Antibody replacements at an Hfq surface

The antibody Fv described here covers a surface of the RNA chaperone Hfq, from an Acidobacteriota bacterium, that runs from the N-terminal helix across neighbouring strands to an arginine-rich tail. The structures are computed, and every change in binding is a prediction rather than a measurement.

Target: MSDEQDLQNAYLNRLRREGQRVAVWLVSGKRLVGRVKGHDRFTVLLDLGGSEQLIFKHAMAAISPYREREAPSASV

Starting Fv: VH: DVQLKQSGPGLVQPSQSLSITCTVSGFSLALSGVHWVRQSPGKGLEWLGVIAMFDSTVYNAAFISRLTISKDNSKSQVFFKMNSLQANDTGIYYCGRNDEYGQIDYWGQGTSVTVSS VL: DIQMTQTTSSLSASLGDRVTISCRASQDIDDYLNWYQQKPDGTVKLLIYYASRLESGVPSRFSGSGSGTDYSLTISNLEQEDIATYFCQQTDRFPFTFGGGTKLEIK

Predicted complex (target, then binder):
């Protein structure tokens, strides 16, 4: 197992453990928002809040924290 | 000590290819994506694409037919190749490290590219 | 694609002034808005990310605000080193796009 895979696994495990919503950008241009529920060598499982989606890592362009949009503070 | 150092040519003939190597230090390409951005007099700053930590790439549709981004994690190098350059491709080309919200938190020094007519 | 507009392309101000640079997105970008400073020598530096978060090492006289489609960068107590061009960028969706820039000069 490469040091790179260990680092990536630690990162994904931290996201899963923290339960923070993330935005996942797919190479197709779609954005998914959910929580990391699990992962293996090839995939990440996202919980989308009523469904789950298994995503191949090679289809992921980016993953980042997602801040929930509150009731509109922009009404000011 | 995050650094992105760029190499590559300054003068390119029309229809030829541009190759730039971005050598990174102070972070791992296995944990961070790298973006490419150019700045031209006619179009300002343009995002060209990104190579992700999992090796997938996303290209700006305007460049996808002639742009290839690749990397070698063990050498800490990201490779940018763009074919069929024309005069309006003249500009400064940057690589930059992706961070949590898609921002580029560290930029390379830029590679000035002139496409002579 | 999301168009980012900085209507002011050039701005002159005095040392010590407070300046505000505006950026508008063609649609809601959910605070995925970043600000960059480009010095005359071409070096680029991140100032603000996610609309209002100050990047480490950036002076606190820089601040960001806004939401939805309308965002601003504020520089208080303007200093000589702030002579630069300032760009906004959205990262809500691909392709990421930049504003046209606002060049700041000190009179």
């Amino acid at each position: 197992m490469s040091d790179e895979q260990d680092l990536q696994n630690a990162y994904l495990n931290r996201l899963r453990r923290e339960g923070q919503r993330v935005a996942v950008w797919l190479v197709s241009g779609k954005r998914l928002v959910g929580r990391v529920k699990g992962h293996d060598r090839f995939t990440v499982l996202l919980d989308l809040g009523g469904s789950e989606q298994l995503i191949f890592k090679h289809a992921m362009a980016a993953i980042s924290p997602y801040r929930e949009r509150e009731a509109p503070s922009a009404s000011v | 000590d995050v650094q992105l150092k760029q190499s590559g040519p300054g003068l390119v003939q029309p229809s030829q290819s541009l190759s730039i190597t971005c050598t990174v230090s102070g972070f791992s390409l296995a944990l961070s994506g790298v973006h490419w951005v150019r700045q031209s007099p006619g179009k300002g700053l343009e995002w060209l694409g990104v190579i992700a930590m999992f090796d997938s790439t996303v290209y700006n549709a305007a460049f996808i037919s002639r742009l290839t981004i690749s990397k070698d994690n063990s050498k800490s190098q990201v490779f940018f190749k763009m074919n069929s350059l024309q005069a309006n491709d003249t500009g400064i080309y940057y690589c930059g490290r992706n961070d949590e919200y898609g921002q580029i938190d560290y930029w390379g020094q830029g590679t000035s590219v002139t496409v002579s007519s | 694609d999301i168009q980012m507009t900085q209507t002011t392309s050039s701005l002159s101000a005095s040392l010590g002034d407070r300046v505000t640079i505006s950026c508008r997105a063609s649609q809601d970008i959910d605070d995925y808005l970043n600000w960059y400073q480009q010095k005359p020598d071409g070096t680029v530096k991140l100032l603000i990310y996610y609309a209002s978060r100050l990047e480490s090492g950036v002076p606190s006289r820089f601040s960001g605000s806004g939401s939805g489609t309308d965002y601003s960068l504020t520089i208080s107590n303007l200093e000589q080193e702030d002579i630069a061009t300032y760009f906004c960028q959205q990262t809500d969706r691909f392709p990421f796009t930049f504003g046209g820039g606002t060049k700041l000069e000190i009179k």

Numbering is sequential along each chain. Antibody residues are marked heavy or light, and all others belong to Hfq. At the start, heavy CDR1 and CDR2 meet the helix at E4, L7, Q8 and Y11, and heavy CDR3 lies over S64 and P65. The light chain faces W25, R31, R67 and R69.

The first candidate combines light Y32F, Y50I, D92S and R93E. In the starting light chain, Y32 grazes R31 and its surroundings, Y50 hydrogen-bonds to R67, D92 forms a salt bridge with R31, and R93 rests on W25. The combination ranks better and becomes the current lead. Light F32 settles against R31 and heavy Y101 against R67, while light I50 has no steady partner and light S92 and E93 only brush W25. Removing a positive charge near so many arginines may help, but no single replacement can take the credit.

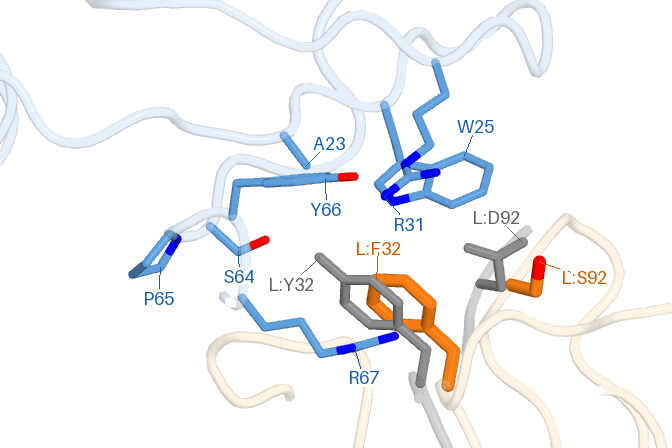
Light Y32F and D92S near Hfq W25 and R31, with old side chains gray, new ones orange and target residues blue. Dashes in these pictures mark polar contacts in a single prediction; the discussion ignores those that don't recur across predictions.

Light D31E lengthens a CDR1 acid that now only skims R69. The ranking is essentially unchanged, and the lead stays. The glutamate finds no lasting contact, so the extra reach seems to offer nothing.

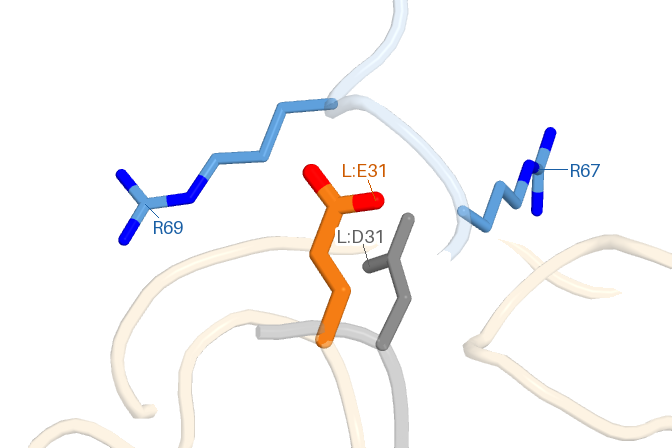
Light D31E beside Hfq R67 and R69.

Heavy A30R and S56Q come next, with light D31Q and E93T. Heavy A30 sits against E4 and hydrogen-bonds to Q8 through its backbone, and heavy S56 bonds to the M60 backbone. The light residues just reach R69 and W25, respectively. This is a far poorer predicted binder, with no reliable placement on Hfq. Crowding at the two small heavy residues is a plausible but untested cause.

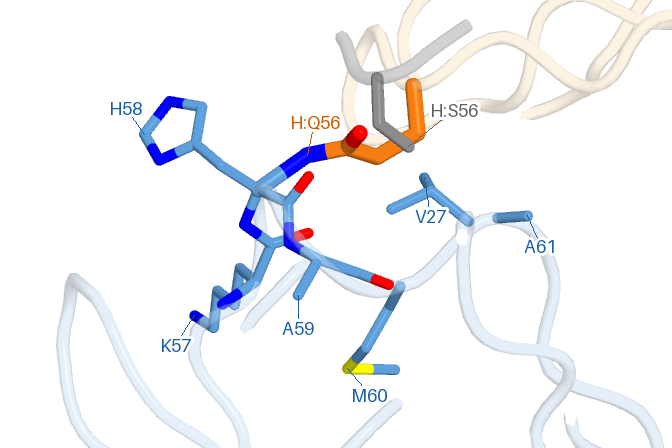
Heavy S56Q near Hfq V27, M60 and A61.

Heavy L31E puts an acid in place of the CDR1 leucine lying against L7 and Q8. It is predicted to be severely damaging. The binding geometry becomes uncertain, probably because a carboxylate is costly to bury against a partly nonpolar helix face.

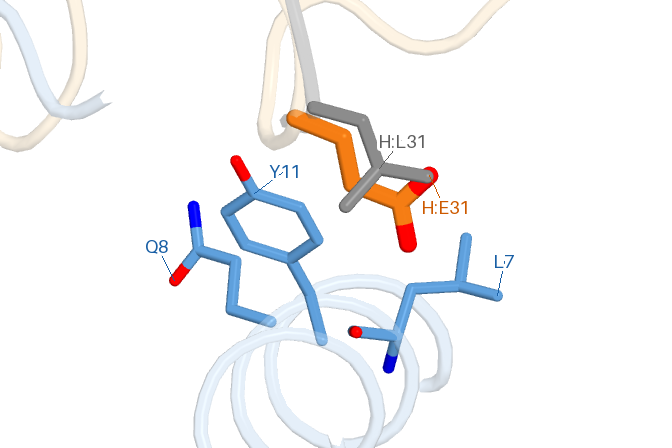
Heavy L31E laid onto the earlier design's pose, beside Hfq L7, Q8 and Y11.

Light D30N and T91N alter an aspartate paired with R69 and a threonine at the edge of W25. The candidate ranks worse. Light N91 gains a backbone hydrogen bond to W25, and light G66 one to R69, but light N30 merely grazes R31 and heavy Y101 leaves R67. The lost salt bridge may outweigh the gains.

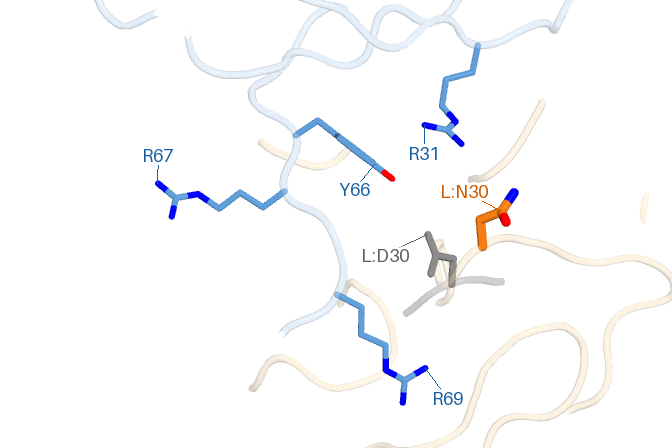
Light D30N near Hfq R31, R67 and R69.

Another candidate carries heavy S28Y, A30T, S56D and T57S. Heavy S28 and T57 are peripheral, near L7 and V27, whereas heavy A30 holds E4 and Q8 and heavy S56 holds the M60 backbone. It ranks much worse and cannot be docked with confidence. Heavy positions 30 and 56 are again suspects, although they have never been changed separately.

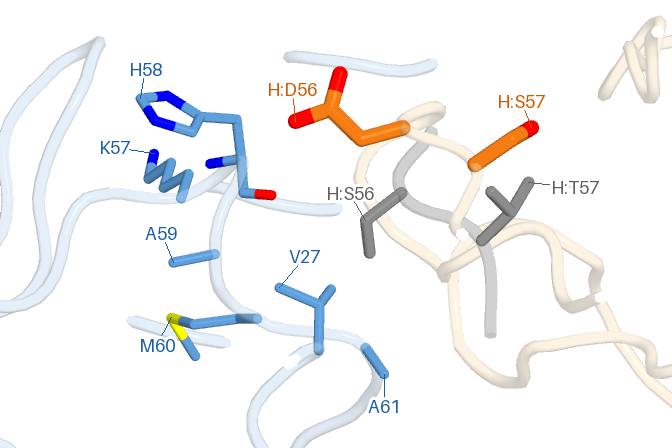
Heavy S56D and T57S near Hfq V27, K57 and M60.

Heavy E100D is tried with light D31G, E93R and F94L. Heavy E100 lies on P65 with its backbone bonded to S64, and light F94 covers W25 and A61. Light D31 and E93 make glancing contact with R69 and W25. The set is predicted to be very damaging, and its position on Hfq is unresolved. A smaller nonpolar contact and a more positive light chain could both contribute.

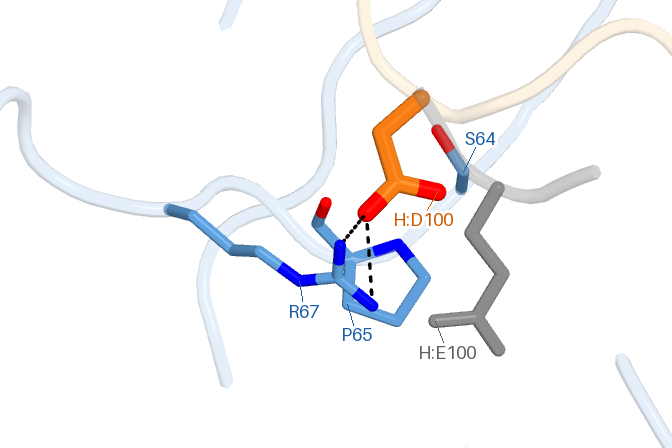
Heavy E100D beside Hfq S64, P65 and R67.

Heavy L31S returns to the leucine on L7 and Q8, this time with a small, neutral side chain. The result is a poorer predicted binder, again without a dependable pose. Since serine also costs something, though less than glutamate, the position probably needs nonpolar bulk and is further penalized by negative charge.

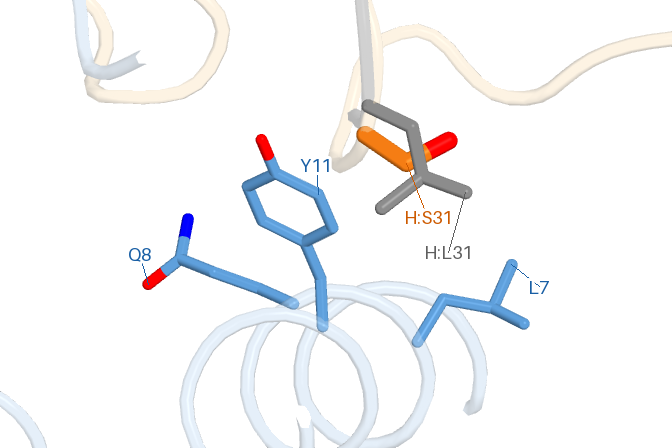
Heavy L31S beside Hfq L7, Q8 and Y11.

Heavy A52Q and Y101E are combined with light F32Y and E93W. Heavy A52 abuts A61, heavy Y101 leans on R67, light F32 leans on R31, and light E93 skirts W25. This candidate ranks far worse. With no trustworthy complex to inspect, crowding at A61 and loss of the ring against R67 are only possible explanations.

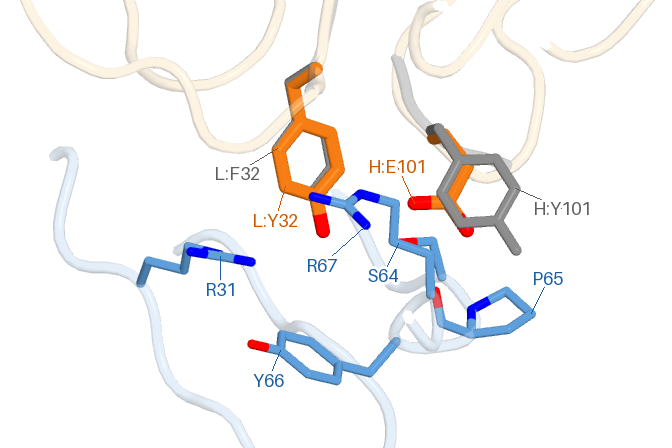
Light F32Y and heavy Y101E laid onto the earlier design's pose, near Hfq R31, Y66 and R67.

Heavy F54I exchanges the CDR2 ring nestled among Q8, K57 and M60 for a branched aliphatic group. The replacement is predicted to be highly damaging, and the docking is no longer well defined. Isoleucine is also hydrophobic, so the site appears to need the reach or flat shape of phenylalanine.

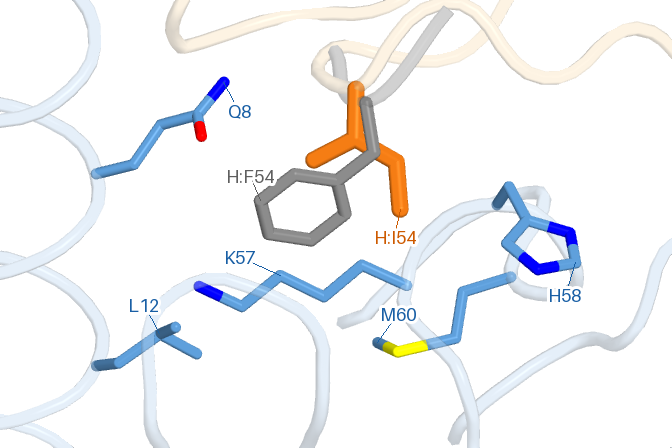
Heavy F54I among Hfq Q8, L12, K57 and M60.

In heavy CDR3, E100D shortens the residue over S64 and P65, while G102M adds a side chain where glycine has no steady contact. The pair ranks far better and becomes the current lead. Heavy M102 lies against W25 and A62, and heavy D100 against S64. Heavy L31 and M53 gain contact with Y11, heavy Y101 shifts from R67 to Y66, and light F94 leaves W25. A flexible methionine filling vacant nonpolar space is the likeliest explanation, though neither replacement is tested alone. Heavy E100D is evidently compatible with a good prediction, despite its part in an earlier loss.

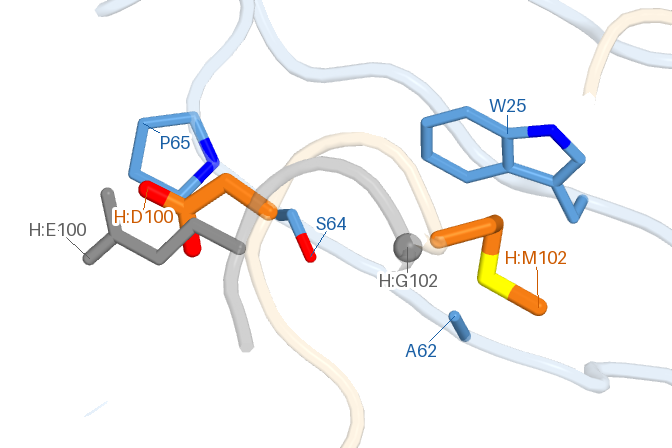
Heavy E100D and G102M over Hfq W25, A62, S64 and P65.

Heavy F54Q and T57I change the ring against Q8, K57 and M60 and the threonine near V27. The candidate is a much poorer predicted binder and has no convincing pose. This fits the need for a ring suggested by heavy F54I, although heavy T57I may share the blame.

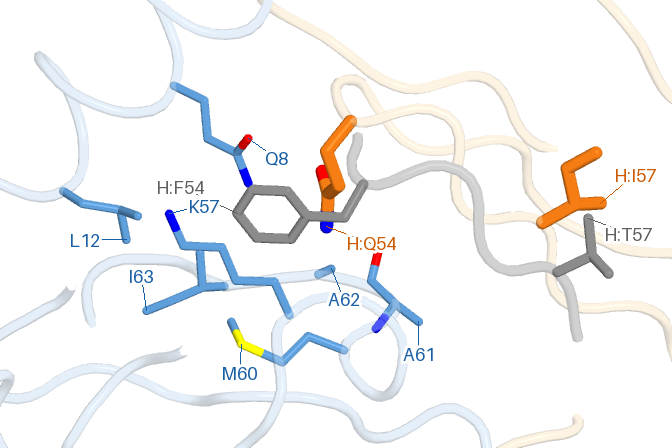
Heavy F54Q and T57I near Hfq Q8, K57, M60 and A61.

Light F32L removes the ring resting on R31, and light Y49F trims a framework tyrosine with no regular partner. Together they rank worse. Light L32 makes only fleeting contacts, while light F49 and heavy D99 and D100 engage R67. Meanwhile, light D31 loses the salt bridge it makes with R69 in the current lead, and light R53 loses a bond to the R67 backbone. Leucine may support the arginine's flat guanidinium group less well than a ring does, but the two effects cannot be separated.

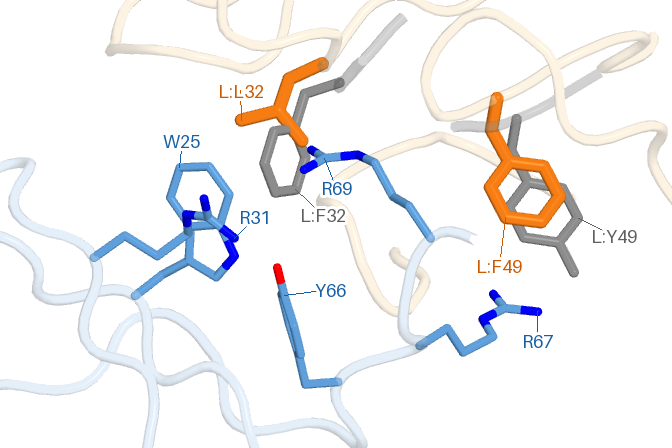
Light F32L and Y49F near Hfq W25, R31, R67 and R69.

Light I50Y restores the original CDR2 tyrosine where isoleucine makes no consistent contact. It is predicted to be advantageous and gives a new lead. The tyrosine hydrogen-bonds to Y66 and lies along Y66, E68 and R69, and the light G66 backbone bonds to R69. A long ring with a polar tip seems to suit the tail, which suggests that the first candidate improved despite light Y50I.

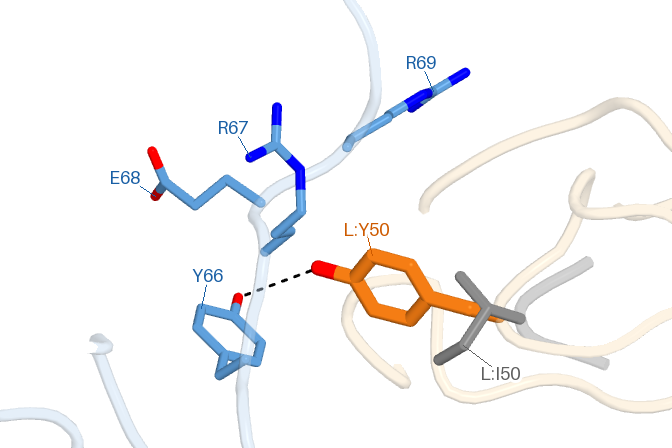
Light I50Y beside Hfq Y66, R67, E68 and R69.

Heavy A52H and V58F enlarge two CDR2 residues that touch A61 and V27, respectively. The pair ranks far worse. Yet heavy H52 extends to A62, heavy F58 adds M60 and A61, and light CDR3 gains contacts with W25 and R31. These contacts do not explain the loss, though strain from the added bulk is possible.

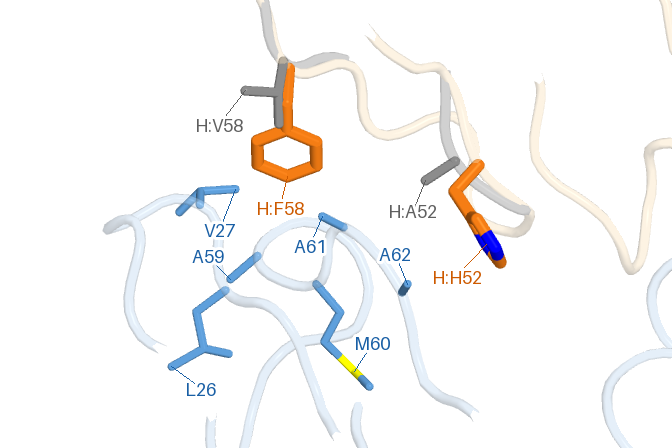
Heavy A52H and V58F near Hfq V27, M60, A61 and A62.

The best design is therefore the lead with its tyrosine restored, carrying heavy E100D and G102M and light Y32F, D92S and R93E. It is a far better predicted binder than the start, with a confidently modelled interface.

Final Fv: VH: DVQLKQSGPGLVQPSQSLSITCTVSGFSLALSGVHWVRQSPGKGLEWLGVIAMFDSTVYNAAFISRLTISKDNSKSQVFFKMNSLQANDTGIYYCGRNDDYMQIDYWGQGTSVTVSS VL: DIQMTQTTSSLSASLGDRVTISCRASQDIDDFLNWYQQKPDGTVKLLIYYASRLESGVPSRFSGSGSGTDYSLTISNLEQEDIATYFCQQTSEFPFTFGGGTKLEIK

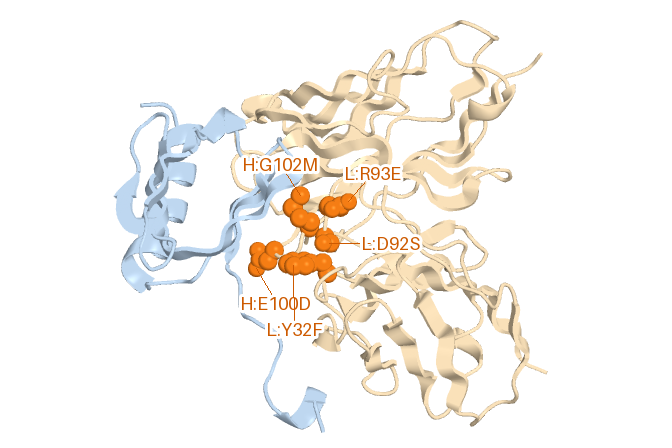
The whole final complex, with Hfq pale blue, the Fv pale orange and side chains that differ from the start as orange spheres.

Against this Hfq surface, the predictions favor a nonpolar leucine at heavy 31 on L7, Q8 and Y11, phenylalanine at heavy 54 among Q8, K57 and M60, and tyrosine at light 50 along the tail. Single replacements support each of these. Combined replacements point to methionine at heavy 102 over W25 and A62, accompanied by aspartate at heavy 100, and to rings at heavy 101 and light 32 against Y66 and R31. They also favor keeping the light CDR1 acids near R31 and R69, although lengthening light D31 brings no predicted gain. The changes to avoid are polar residues at heavy 31, loss of the heavy 54 ring and, less certainly, larger side chains at heavy 30, 52, 56 and 58.